Designing a minibinder against Paenibacillus holo-[acyl-carrier-protein] synthase

This site on Paenibacillus holo-[acyl-carrier-protein] synthase posed a problem of mixed chemistry. Aliphatic and aromatic side chains lay among arginines, a lysine and several acids, so a binder had to cover a greasy surface without stranding the neighbouring charges. All structures and binding outcomes described here came from a prediction model, and none was measured.

Target sequence: MIIGIGTDLLDIARVQAILKQPSGERFLQRVLTPAERELAAGRGGRLAEFTAGRFAAKEAVVKALGCGIGREVGFGDIEVLPDAKGKPHCRLSEASLGRLAAGGTDVRGLIVHLSITHSDTAAMAYAMAELRA

Starting minibinder, 74 residues: RVRELVRRFMEANPPPEDEDPSTALHMMALAFSASLDQLMPPDEEVERVRREAREAYEDGDYERFLEVLRRYAQ

Backbone model:
Amino acid sequence: MIIGIGTDLLDIARVQAILKQPSGERFLQRVLTPAERELAAGRGGRLAEFTAGRFAAKEAVVKALGCGIGREVGFGDIEVLPDAKGKPHCRLSEASLGRLAAGGTDVRGLIVHLSITHSDTAAMAYAMAELRA
Amino acid sequence: RVRELVRRFMEANPPPEDEDPSTALHMMALAFSASLDQLMPPDEEVERVRREAREAYEDGDYERFLEVLRRYAQ
Repeated sequence: MIIGIGTDLLDIARVQAILKQPSGERFLQRVLTPAERELAAGRGGRLAEFTAGRFAAKEAVVKALGCGIGREVGFGDIEVLPDAKGKPHCRLSEASLGRLAAGGTDVRGLIVHLSITHSDTAAMAYAMAELRA
Repeated sequence: RVRELVRRFMEANPPPEDEDPSTALHMMALAFSASLDQLMPPDEEVERVRREAREAYEDGDYERFLEVLRRYAQ
């Protein structure tokens, strides 16, 4: 049963501008998990594009769940890594699943599907949340 | 020293006109939190602005977030 969808679109240049500021590394740490940062380093340096894609993906996931960033689910609670086929795979932390359940969201069998795309200037993500028995 | 940081942050990070307000809030709030980490060691004013900005962020209140920045930039 599909319980929600979400999309997000943002300019890569906005992320690049933030990454150039003295606090850029701290911003990365607040947006990306350690595994995501390692993945970014291995990709040969399109950091702003990668970060924008993950930001858009995490916004789309939260919109699909119908919750707010920061109280139930933070950016560090959402991890997006490629699966065996290279497709983006979304995983929510156990702590965030617990907070979602406490807030009334049924998380048993929750699956979040993701697609991420880029143009030269923008990142977009689409997320669909479903409950499977 | 908070005032100068906030003024520089607002100059470097103008509010976007064509983004979803939720996206804008979350991006600006995380960037601002990261910028505040440059004020070491933190004093009572740093901790106060951090708390006020975080509360606006957690409540999803973009206008309150912007008002916090404006107040500390004065």

The binder's second helix supplied most of the initial contacts. Its T23, H26, M27, L30, A31 and A34 covered a surface that included target L10, I18, F27, F55 and F75, while its S33 and D37 engaged target R30. In the preceding loop, binder E19 and D20 paired with target R14 and K63. From helix 3, binder Y57 and D59 reached target I69 and R71. All substitutions below were made in the binder.

Trial 1. S33→D, in helix 2, was predicted to be strongly deleterious. Serine had hydrogen-bonded to target R30, and aspartate might have added charge attraction, yet the binder could no longer be placed reliably. The contacts did not explain why.

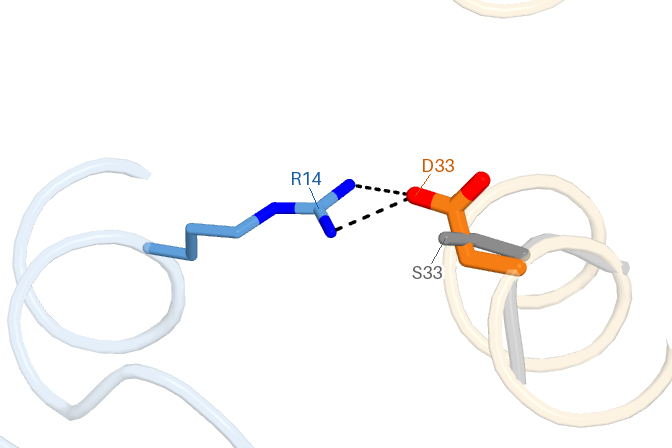
S33→D near target R14, with the old binder overlaid on the new pose, the old side chain gray, the new one orange and target residues blue. Dashes in these pictures mark polar contacts in a single prediction; some don't hold up in repeat predictions, and the text doesn't count them.

Trial 2. With A34→G and D59→A, the modelled interface deteriorated. The binder changed pose, position 34 left target R26 and F27 and only grazed target D8, and the salt bridge from position 59 to target R71 disappeared. Glycine may also have loosened helix 2, but neither substitution was tested alone.

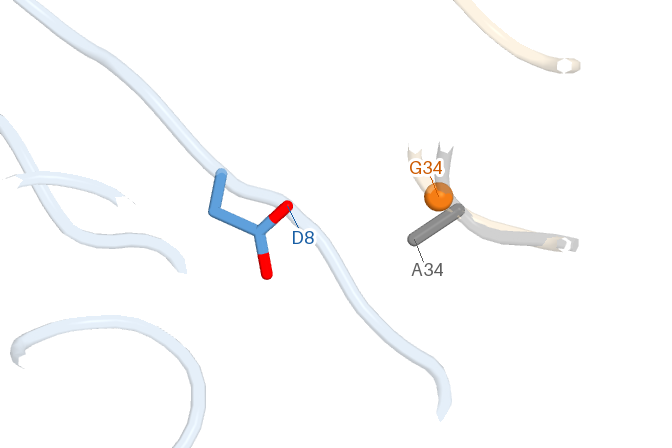
A34→G near target D8, with the old binder overlaid on the new pose.

Trial 3. The D37→A variant was predicted to bind more weakly. Removing the carboxylate removed a salt bridge to target R30, and in the altered pose alanine had no lasting partner. That charge pair probably helped to position helix 2.

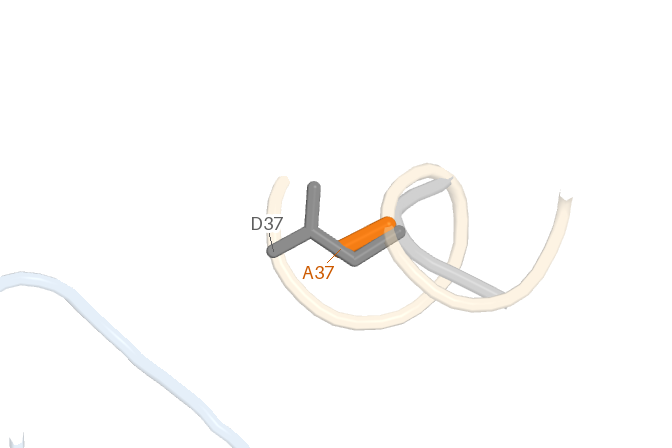
D37→A, old binder superimposed on the new pose, with no target residue near enough to draw.

Trial 4. A34→T was predicted to be deleterious. Alanine had rested against target R26 and F27, whereas threonine met target D8 in a different binding arrangement. A polar, beta-branched side chain may have fitted the original spot poorly.

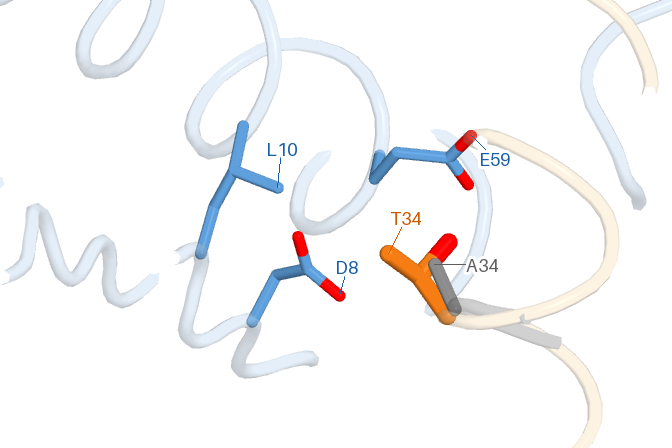
A34→T with target D8, L10 and E59, the old binder superimposed on the new pose.

Trial 5. M28→Y and E55→G together made the modelled interface deteriorate sharply, leaving no dependable placement. Binder M28 had only brushed target R14, and binder E55 had no persistent contact, so direct interactions explained little. Aromatic bulk in helix 2 or glycine in helix 3 could have disturbed the binder's fold.

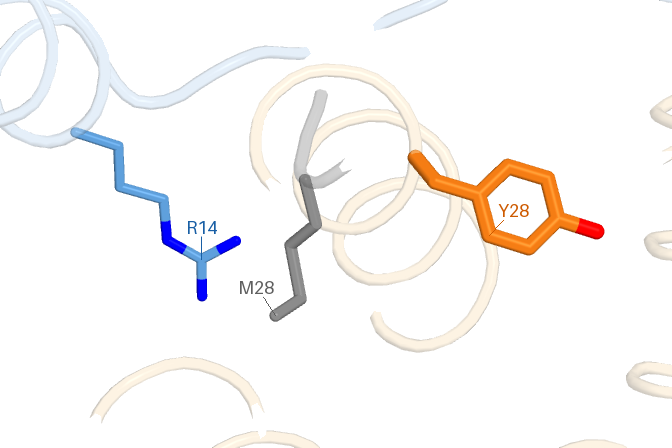
M28→Y beside target R14.

Trial 6. With S33→W, the binder was predicted to bind more weakly. The hydrogen bond to target R30 was lost, and tryptophan lay against target R14 in another pose. The indole was perhaps too large for the place serine had occupied.

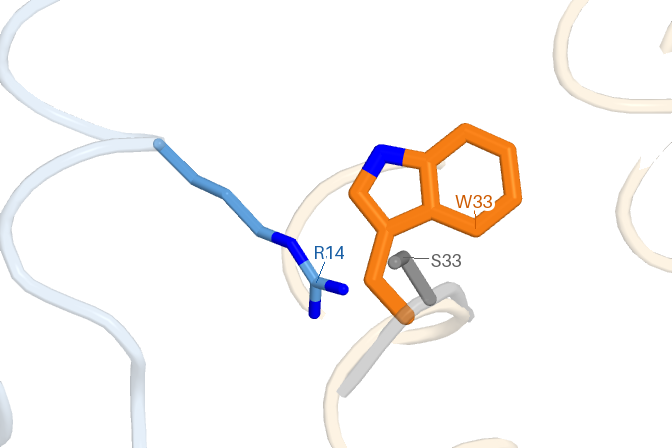
S33→W and target R14, with the old binder aligned to the new pose.

Trial 7. Y57→I was predicted to be highly deleterious. Tyrosine had leaned on target I69, and without it the binder's position became uncertain. Hydrophobicity alone was apparently insufficient here, possibly because isoleucine lacks the ring's reach and flat face.

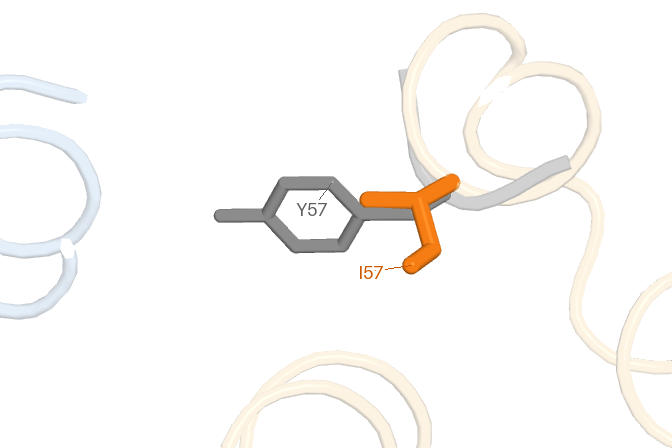
Y57→I, old binder aligned to the new pose, with no target residue within drawing distance.

Trial 8. After E58→R and D59→N, the modelled interface deteriorated severely, and no trustworthy pose emerged. Binder D59 had paired with target R71, which binder E58 had touched lightly. Replacing both acids with a cation and a neutral amide plausibly turned attraction into repulsion. The starting sequence remained the working design.

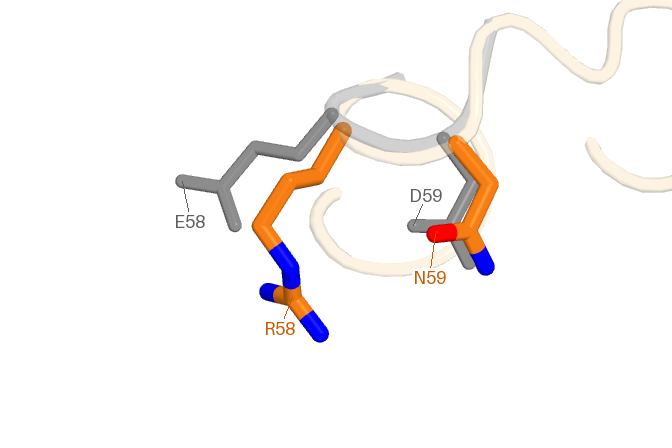
E58→R and D59→N, old binder overlaid on the new pose, with no target residue close enough to show.

Trial 9. The combination of E11→R, H26→S and S33→D was predicted to be beneficial and became the working design. Binder S26 kept histidine's hydrogen bond to target E59 and its packing on target F75, but touched target F55 instead of I69. Binder D33 formed a salt bridge with target R30, which binder A34 now also contacted. Binder R11, in helix 1, made no sustained contact. Since S33→D alone had fared so badly, its effect seemed to depend on context. Perhaps the smaller residue at 26 let helix 2 settle so that the acid could pair, although no trial isolated this.

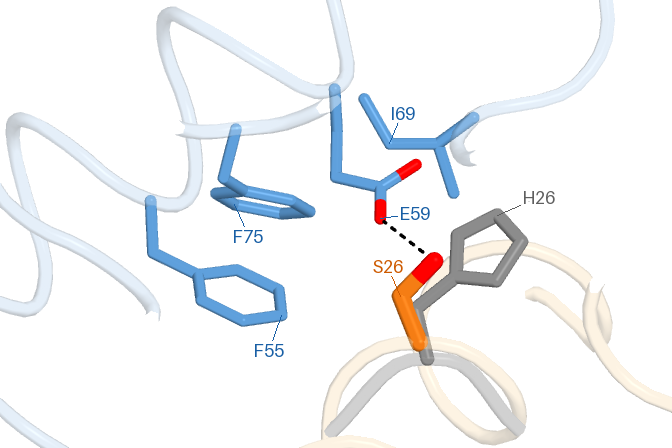
H26→S among target F55, E59, I69 and F75.

Trial 10. A variant carrying A31→L, D37→P and E58→Q was predicted to bind far more weakly. In a changed pose, position 31 moved from target I18 and F27 to target F55, I69 and F75. Position 37 lost salt bridges to target R26 and R30, and position 58 lost touch with target R71. Crowding by leucine, helix distortion by proline and the missing charges could each have contributed.

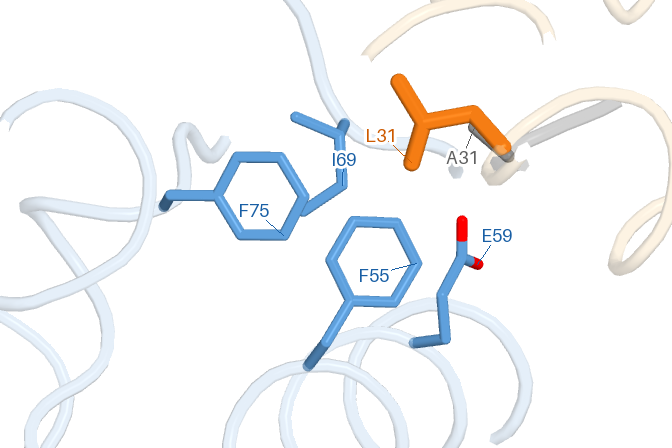
A31→L with target F55, E59, I69 and F75, the old binder overlaid on the new pose.

Trial 11. A34→Y with E58→W caused a large deterioration of the modelled interface, with no reliable docking. Alanine had nestled against target R26, F27 and R30, and glutamate against target R71. Together with the glycine and threonine variants, this suggested that a methyl group suited position 34, though tryptophan may have shared the blame.

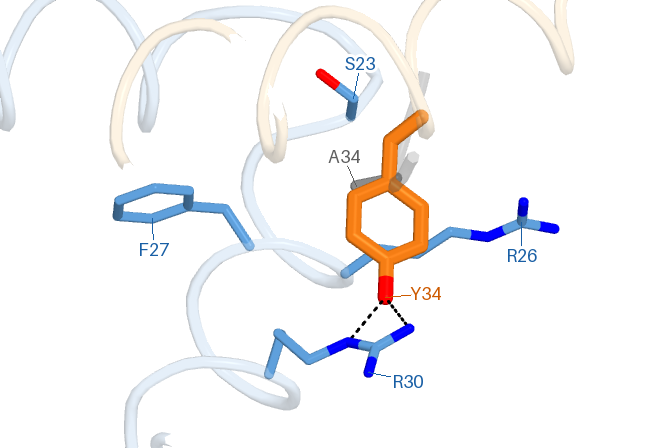
A34→Y beside target S23, R26, F27 and R30.

Trial 12. With Q38→E and E47→L, the modelled interface improved, and both were carried forward. Position 38 stayed peripheral, skimming target P22 and R26 instead of P22 and S23. Position 47, in helix 3, had no regular target contact before or after. Longer-range attraction to target R26 or a steadier helix 3 was conceivable, but the contacts gave no clear reason.

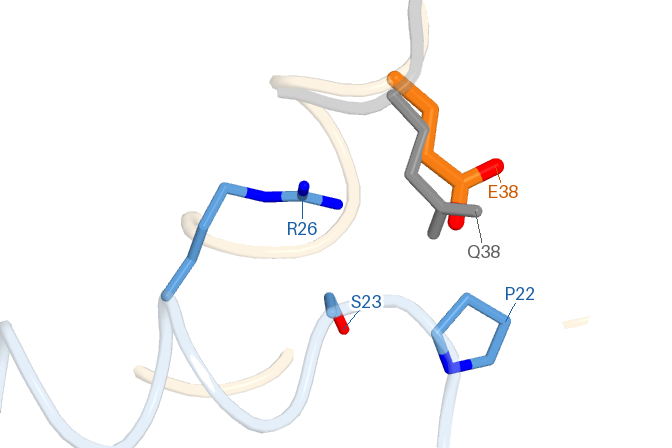
Q38→E near target P22, S23 and R26.

Trial 13. Y57→H plus D59→N was predicted to be very deleterious, and the binding geometry became doubtful. Tyrosine had covered target I69 and G70, while aspartate had paired with target R71. A smaller, more polar ring and a neutral amide probably held this loop less well, in line with trials 7 and 8.

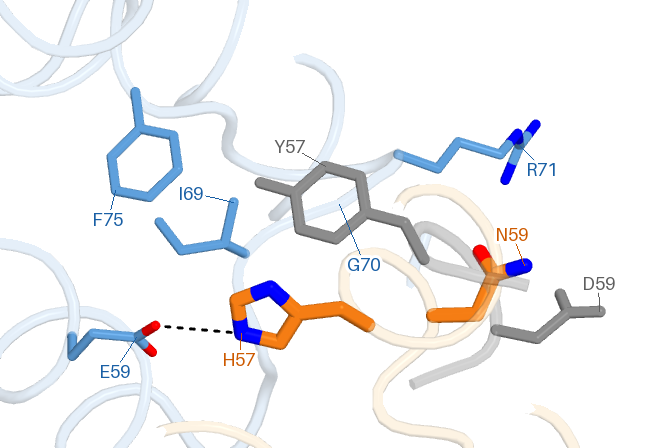
Y57→H and D59→N with target E59, I69, G70, R71 and F75.

Trial 14. Given A12→Q, S26→V and S35→N, the binder was predicted to bind more weakly. Binder Q12 packed against target Q21, and binder N35 hydrogen-bonded to target S23. Valine touched target F55, E59, I69 and F75 but lost the hydrogen bond to that glutamate, which bonded to binder S22 instead. Binder T23 and M27 also lost contact with target L10 and V15, respectively. The new interactions may not have compensated for a less well seated helix 2.

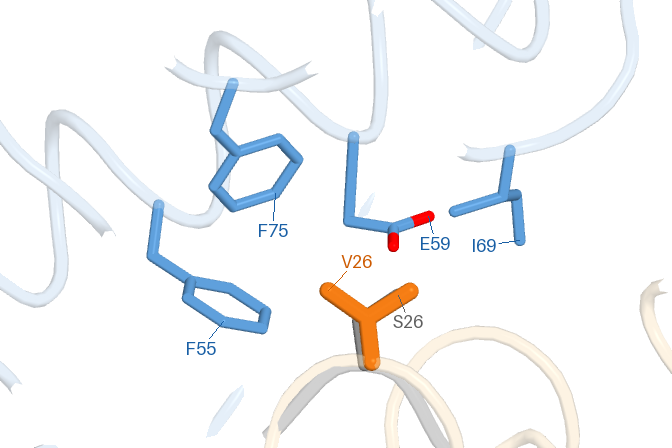
S26→V among target F55, E59, I69 and F75.

Trial 15. The modelled interface deteriorated greatly with A12→L and M27→S, and the binder found no convincing position. Binder A12 had scarcely reached target Q21, but M27 had spanned target L10, R14, V15, I18, F27 and F55. Losing that long nonpolar side chain was the likelier cause, although the substitutions were not separated.

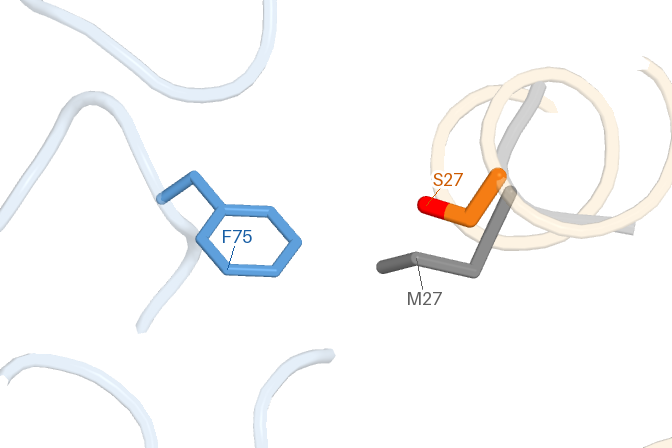
M27→S near target F75, with the old binder superimposed on the new pose.

Trial 16. The E58→L variant was predicted to bind more tightly and became the working design. A backbone hydrogen bond with target R71 gave way to packing against target G70 and R71, and binder E55 gained a salt bridge to that arginine. Leucine probably suited the nonpolar stem of the arginine while neighbouring acids handled its charge. This apparently outweighed losing a backbone hydrogen bond between binder D33 and target R30, and the contact of binder Y57 with target G70.

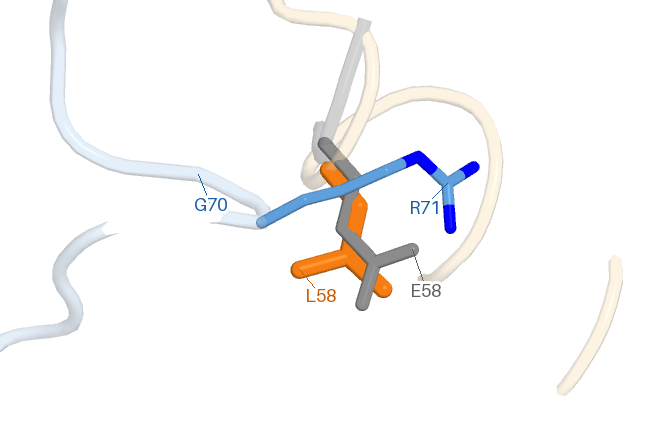
E58→L beside target G70 and R71.

The best design overall carried E11→R, H26→S, S33→D, Q38→E, E47→L and E58→L. Its interface was modelled with confidence, and it was predicted to bind far more tightly than the starting design.

Final sequence: RVRELVRRFMRANPPPEDEDPSTALSMMALAFDASLDELMPPDEEVLRVRREAREAYLDGDYERFLEVLRRYAQ

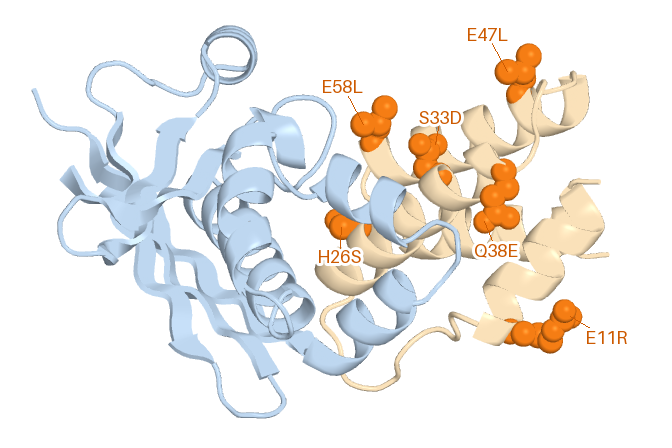
The whole final complex, with the target pale blue, the binder pale orange and side chains that differ from the start as orange spheres.

For this target, the predictions favored a helix with a nonpolar centre and acids at its edges. Binder M27 and L30 covered the hydrophobic patch, with small alanines at 31 and 34 against target F27. Binder T23 and S26 offered hydrogen bonds to target D8 and E59, and loop acids E19 and D20 met target R14 and K63. Binder D33 and D37 paired with target R30, although D33 was favored only when it arrived with S26 and R11. Against the target's I69 to R71 loop, the preferred binder residues were tyrosine at 57, leucine at 58 and acids at 55 and 59.

The predictions disfavored variants that added bulk at binder positions 31, 33 or 34, shortened M27, neutralized D37 or D59, replaced Y57, or put glycine or proline into the contacting helices. Several of these warnings rested only on combined substitutions, and the clearest came from single changes at 33, 34, 37 and 57.